# Reshaping an antibody interface against an actinomycete thiol-disulfide oxidoreductase

A glutamate sits in a surface loop of our target, a thiol-disulfide oxidoreductase from Actinomycetes, offering a binder both a negative charge and a backbone to pair with. Our binder is an antibody Fv.

Target sequence: MRRGLMLNDGDCGFCMRTAALVPRLGVDIDASTIQEVDLAALGVDADRAQVEMPYVHPDGRVDYGHRAFAAILATGPLPWRAVSRVMTSRAVDPLARRAYHWVAANREKLPGGTPSCALPPAAG

Starting Fv: VH: QVQLVESGGGVVQPGRSLRLSCAASGFTFSKYAMHWVRQAPGKGLEWVALIKDDGIEKYYADSVKGRFTISRDNSKNTVYLQVNTLRAEDTALYYCARRAPSTSGSSGYYLDYWGQGTLVTVSS VL: QSVLTQPPSVSAAPGQMVTISCSGSSSKLAIRLISWYQHLPGTAPKLLIYDNNKRPSGIPDRFSGSKSGTSVTLGITGLQTGDEADYYCGTFDGSLQAWVFGGGTKLTVL

Folding the sequences together gives this model.
């Protein structure tokens, strides 16, 4: 594929709202949801995709969570490329990872959150 | 067992309105996104609208945007479609459909149960 | 504005096999999940295949789905007269939050 693919959670209102802001950053990516695509065919871990947003690089490599966001920013203008390098630096990477996981764990409580953000439906 | 029953169709003049209803049973209605799909005489299926489980996120086909309003009442297990400013091309059998549950092994982006439909005829 | 193209009709004799094709834009179809629906007029449409090739409970294994790149097919073996119906492929665009259905294929069992 010519451009990387961001895969957000289409069932989560918070995730959909934040994904809608990404084009405003001037990044060069395509977007879809984890529910509409064949994750196995893309090499994406389905369980991890429910917790951390995947990004599939043009070469097929997959990043998740804050590293996925950093990879997306790296496709954009120079200011965002600099933020990407800072986010993945040795000093900042652990902090960015923790911040991302805190947001992911609390996303149903954040602006635009929905019950679907918290947990998958019970097995039927 | 899952059951969806549409009602509220009829014969109306152009420019008039109807309110379609879909009564749901056999599942926890409040956890499911619901869709309307229509079929004009001699034509294929055309998606019309969806409403997510939160009752807030709503999306419409371009052909009906601004004229149709989808809503739901989770206390009555019912989804509604208010069809305003009806035109001849809105003549169709209107189906209610449930979006499948998301699981770790299933996308959930398919319509697993459908109703029998309610007919809307727009004529003089 | 059809994104998915199906042949208008197919036919075969009882006991035979048919395939029904579904095709569209190559840009995203290769990674999309496709579902198939059976519709006997006067009845509710019924899900036959989801996630390209999976069958819901109650659908016989003579119904199969396959997808290779942008080549999407529904296969039906051991045709029965009760299989006469319209068949639709469908996909959901999660970014637009909109469904797209194929134009439908009428299966005649002769």

Every structure and binding outcome here is computed, and none is measured. Antibody residues carry H: or L: for the heavy or light chain, and target residues have no prefix. Numbering runs sequentially along each chain.

That glutamate is E36. It starts out salt-bridged to L:R32, hydrogen-bonded to the backbones of L:L33 and L:G94, and close to the like-charged L:D93. Nearby, D11 pairs with H:R99. Each variant applies its swaps to the running best, initially the starting Fv.

## H:S102V and L:G94S

In silico, the H:S102V/L:G94S variant's affinity is about on par with the running best. Position H:102 only grazes the target either way. The serine at L:94 keeps the backbone bond to E36 and adds hydrogen bonds to T33 and E36, but contacts with G10, T114 and L42 disappear elsewhere. Gains and losses may cancel, and neither swap is kept.

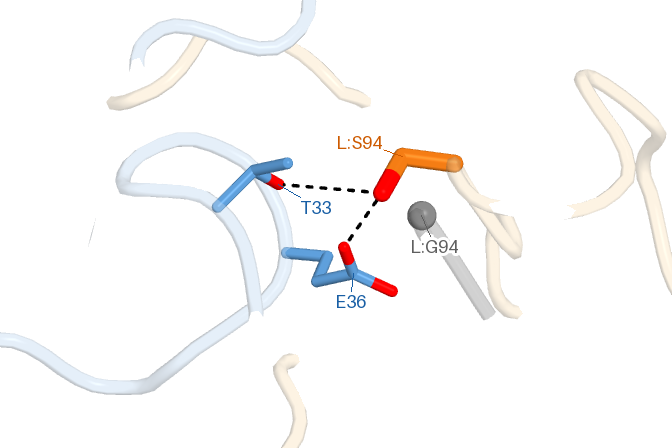
L:G94S beside T33 and E36, with the old side chain gray, the new one orange and target residues blue. Dashes in these pictures mark polar contacts in a single prediction; the text goes by what most predictions agree on, which may be fewer bonds.

## H:P101V, H:S104Y and H:Y109S

Introduce H:P101V, H:S104Y and H:Y109S, and what you get is a steep decline in predicted binding. Of the original residues, only H:Y109 makes steady contact, resting on Q35 and E36. Losing its ring is a plausible cause, but the variant has no reliable placement to inspect.

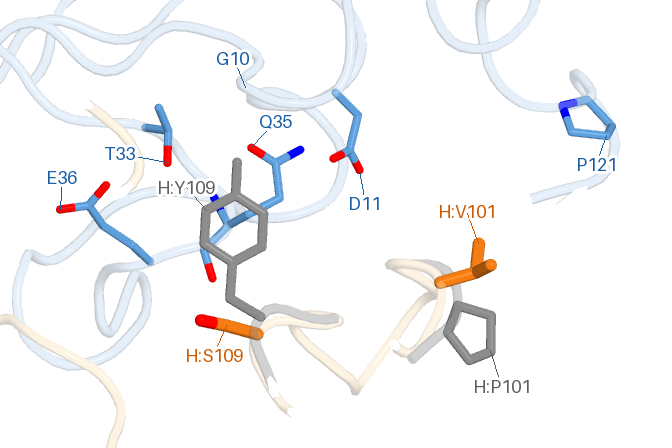
H:Y109S and H:P101V, with target residues including D11, Q35 and E36.

## H:S102P, H:Y109L and L:F92L

What is modeled here is H:S102P with H:Y109L and L:F92L, and it appears to impair binding severely. H:S102 and L:F92 only brush the target, so suspicion again falls on removing the tyrosine from Q35 and E36. Proline could also distort the third heavy-chain loop, and no clear pose emerges to settle the question.

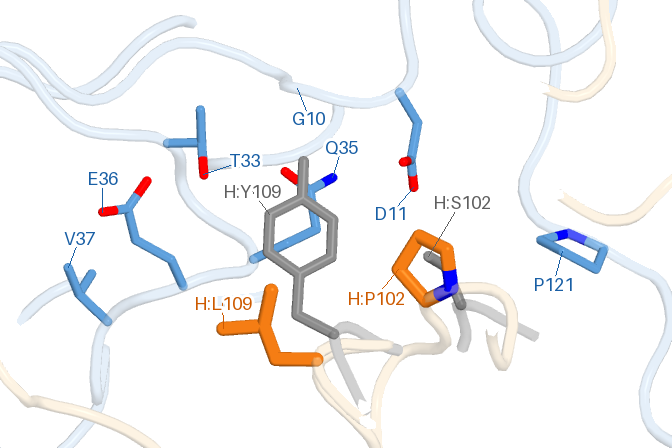
H:Y109L and H:S102P laid onto the earlier design's pose, with D11, Q35 and E36 among the residues drawn.

## H:Y109F and L:I31V

Our model suggests that H:Y109F with L:I31V greatly hinders recognition of the target. L:I31 lies against V37 and L42 while its backbone pairs with D38. Valine trims one carbon there, and phenylalanine removes only the hydroxyl of H:Y109. The old contacts do not explain why such modest swaps leave the pose uncertain.

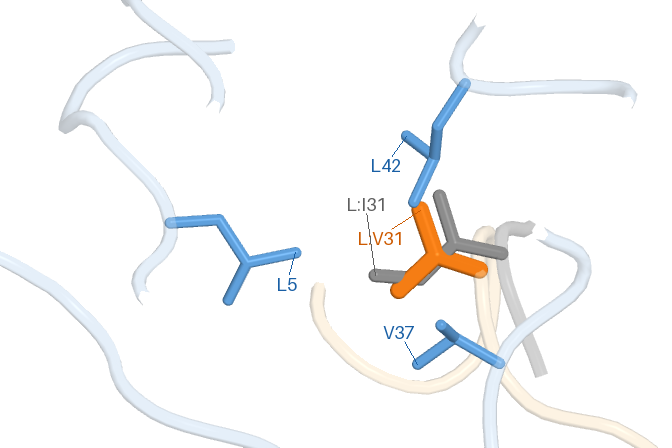
L:I31V with the target's L5, V37 and L42.

## L:R32Q and L:G94V

If L:R32Q and L:G94V are engineered into this binder, the target is expected to find it a much looser partner. Both positions meet E36, through a salt bridge and a backbone hydrogen bond respectively. Glutamine drops the charge, while branched valine may crowd a spot that accepts glycine or serine. With no dependable pose, the cause stays open.

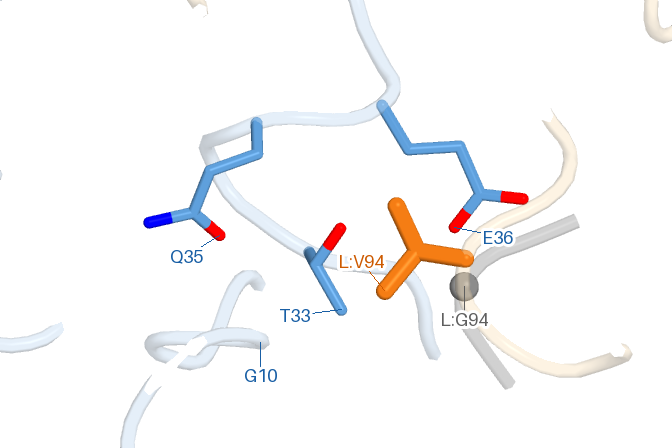
L:G94V with G10, T33, Q35 and E36.

## H:K52Y, L:L33Y and L:Q97M

Assessed for binding, the H:K52Y/L:L33Y/L:Q97M variant is predicted to hold the target far less strongly than the running best. Beforehand, H:K52 bonds to the G10 backbone, L:L33 nestles along E36, V37 and D38, and L:Q97 leans on M16. The tyrosines may be too bulky, though the new complex is too uncertain to show it.

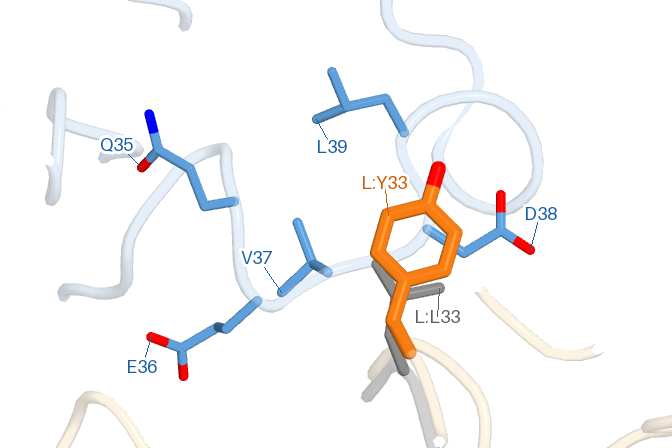
L:L33Y beside the target stretch from Q35 to L39.

## H:R99K and L:F92M

In silico, the H:R99K/L:F92M variant's affinity declines sharply relative to the running best. H:R99 originally pairs with D11, and L:F92 skims E36. Lysine preserves the charge, yet no convincing pose forms, so side-chain shape at either position may matter.

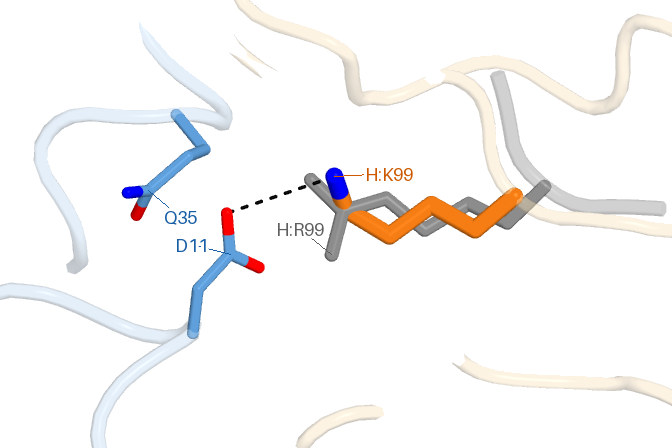
H:R99K with D11 and Q35.

## H:S107Y and L:L33Y

Introduce H:S107Y and L:L33Y, and you get a large drop in modeled binding. Broad rings replace a small serine against Q35 and the leucine lying along E36 to D38. Crowding is a reasonable guess, but the variant cannot be placed with confidence.

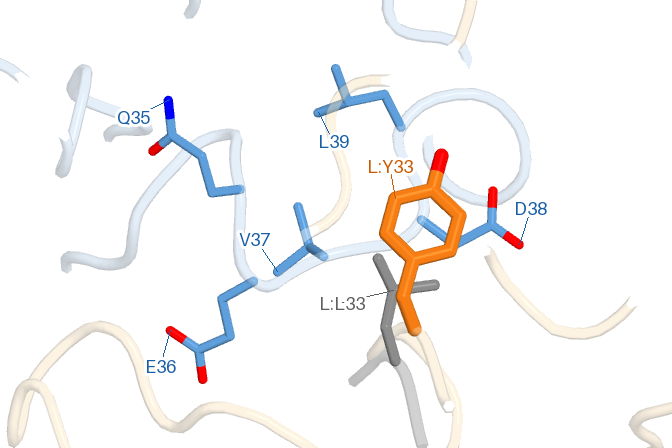
L:L33Y with Q35, E36, V37, D38 and L39.

## H:S106I and L:R32L

The pair modeled here, H:S106I and L:R32L, appears to enhance binding. Where serine has no steady contact, isoleucine reaches I34, L39, A46 and Q50, a largely nonpolar patch suited to its hydrocarbon side chain. Leucine at L:32 gives up the salt bridge but still rests against E36, and L:K28 takes over the charge pairing while also bonding to the target's S32.

Elsewhere, H:Y109 trades packing on E36 for D11, and L:S95 loses its bond to the A31 backbone. Newly buried nonpolar surface may explain the gain, although neither swap is tested alone. Both carry forward into the new running best.

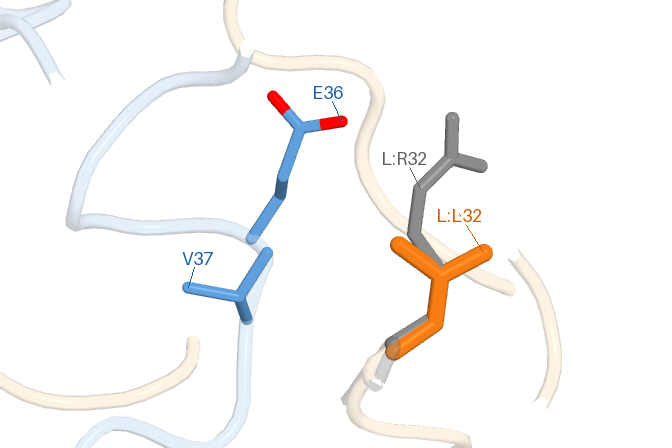
L:R32L with E36 and V37.

## H:I56V and H:R99S

Our model suggests that H:I56V with H:R99S badly hinders recognition. Valine shortens a side chain resting on P115, and serine cannot reproduce the arginine's salt bridge to D11. Arginine's bulk may also support its own loop, but there is no trustworthy pose to check.

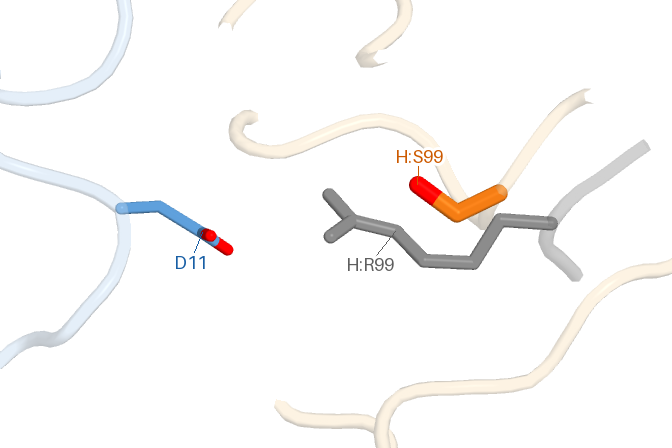
H:R99S with D11.

## H:I106L and H:S107Y

Engineer in H:I106L and H:S107Y, and the target is predicted to find a far looser partner. Leucine branches differently from isoleucine and may fit the I34 patch poorly. Alternatively, tyrosine may not fit where serine just grazes Q35, as H:S107Y again accompanies an unresolved pose.

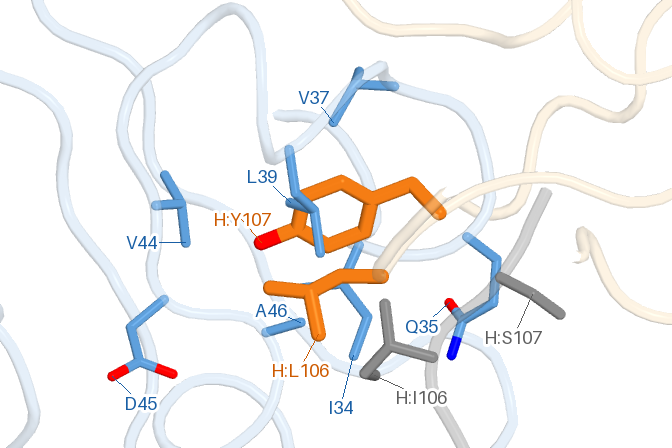
H:I106L and H:S107Y laid onto the earlier design's pose, with target residues including I34, Q35, L39 and A46.

## H:K52R and H:E57Q

When binding is computed for H:K52R with H:E57Q, the variant binds much less strongly than the running best. Arginine keeps lysine's hydrogen bonds to the G10 and D11 backbones, but packing replaces the salt bridge that lysine now makes with D11. Glutamine only brushes G13 and T114, whereas glutamate sits against T114. L:K28 also lets go of S32. Together, these losses may explain the drop.

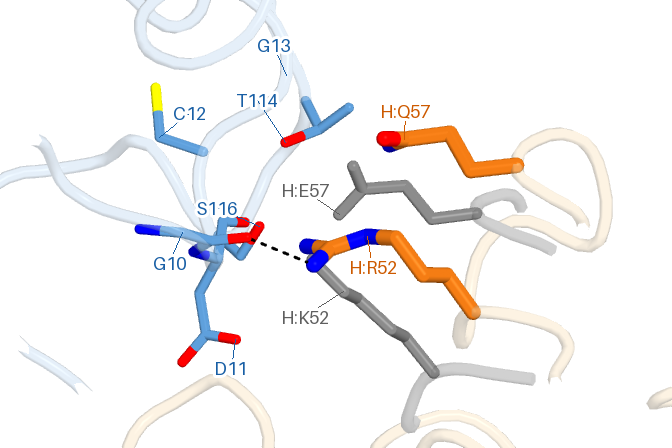
H:K52R and H:E57Q, with target residues including G10, D11, G13 and T114.

## H:G105Y, H:S107L and L:L33F

In silico, the H:G105Y/H:S107L/L:L33F variant's affinity falls far below the running best. H:G105 and H:S107 lightly touch Q50 and Q35 respectively, while L:L33 lies against V37 and D38. Every swap adds bulk, which may be why no clear docking emerges.

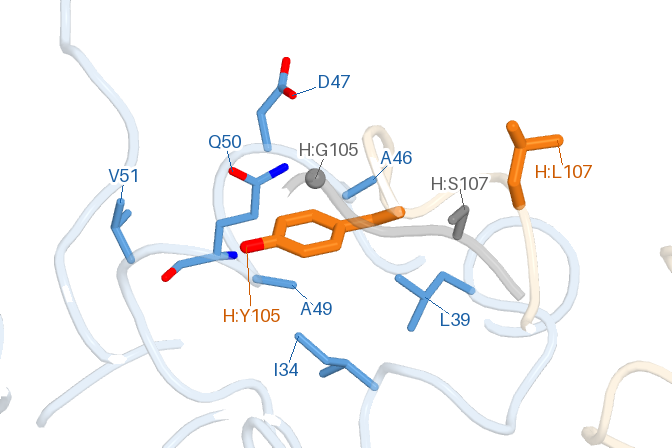
H:G105Y and H:S107L laid onto the earlier design's pose, with I34, L39, A46 and Q50 among the residues drawn.

## H:I56N, H:G105E and L:L33Y

Introduce H:I56N, H:G105E and L:L33Y, and what you get is a major decline in predicted binding. The contact with P115 loses its nonpolar partner, a flexible glycine near Q50 becomes charged, and a ring again replaces the leucine beside V37. Any of these could contribute, and the pose is too doubtful to tell.

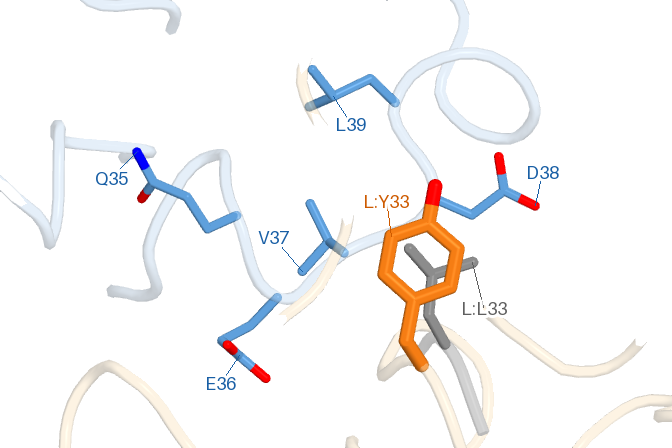
L:L33Y alongside target residues Q35 through L39.

## L:F92Y, L:D93R and L:S95G

What is modeled in this case is L:F92Y with L:D93R and L:S95G, and it appears to enhance binding. Arginine replaces a negative charge near E36 with packing and a salt bridge, while L:92 and L:95 make only glancing contacts before and after. H:K52 and H:E57 gain hydrogen bonds to S116, and H:E57 settles against P115.

In exchange, L:K28 releases E36 and S32, and H:R99 loses its salt bridge to D11, so that pairing seems dispensable. The charge reversal is a likely contributor, though it is not isolated. All three swaps are kept.

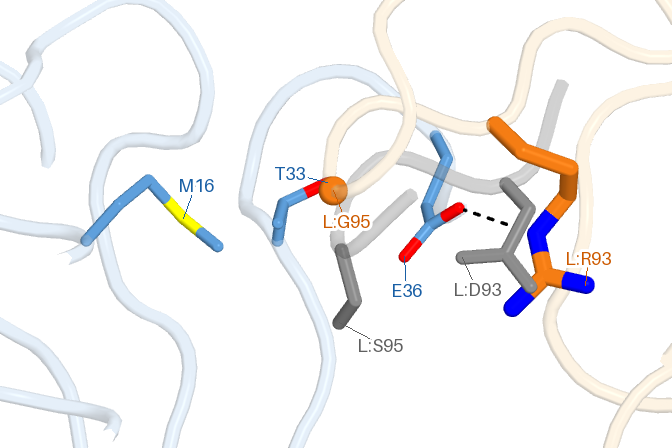
L:S95G and L:D93R with M16, T33 and E36.

## The resulting design

The best design overall carries H:S106I, L:R32L, L:F92Y, L:D93R and L:S95G. Its predicted binding is far better than the starting Fv's, with moderate confidence in the modeled interface.

Final Fv: VH: QVQLVESGGGVVQPGRSLRLSCAASGFTFSKYAMHWVRQAPGKGLEWVALIKDDGIEKYYADSVKGRFTISRDNSKNTVYLQVNTLRAEDTALYYCARRAPSTSGISGYYLDYWGQGTLVTVSS VL: QSVLTQPPSVSAAPGQMVTISCSGSSSKLAILLISWYQHLPGTAPKLLIYDNNKRPSGIPDRFSGSKSGTSVTLGITGLQTGDEADYYCGTYRGGLQAWVFGGGTKLTVL

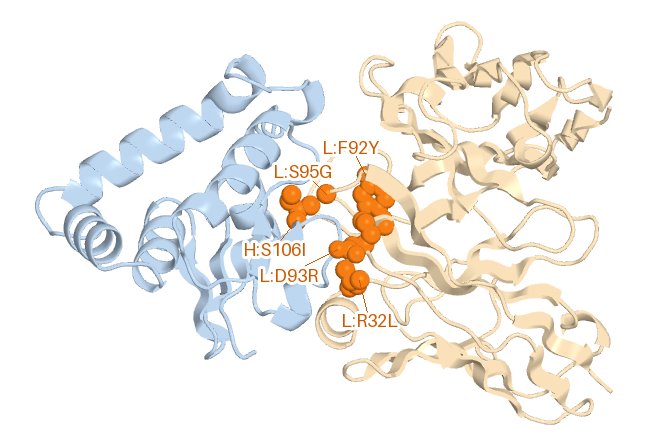
The whole final complex, with the target pale blue, the binder pale orange and side chains that differ from the start as orange spheres.

## What this target wants

Around E36, the predictions favor a positive side chain at L:93, leucine packing at L:32, and backbone hydrogen bonds from L:L33 and L:G94. They also favor aliphatic side chains on the neighboring surface, with L:I31 and L:L33 against V37 and H:I106 against I34 and Q50. D11 takes charged or polar partners in H:K52, H:Y109 and L:Q97, while H:E57 engages T114 through S116.

The predictions disfavor variants with aromatic rings at L:33, larger residues at H:105 or H:107, or replacements for H:K52, H:I56, H:R99 or H:Y109, even conservative ones. Each warning comes from combined swaps, so it marks a risky choice without assigning individual blame.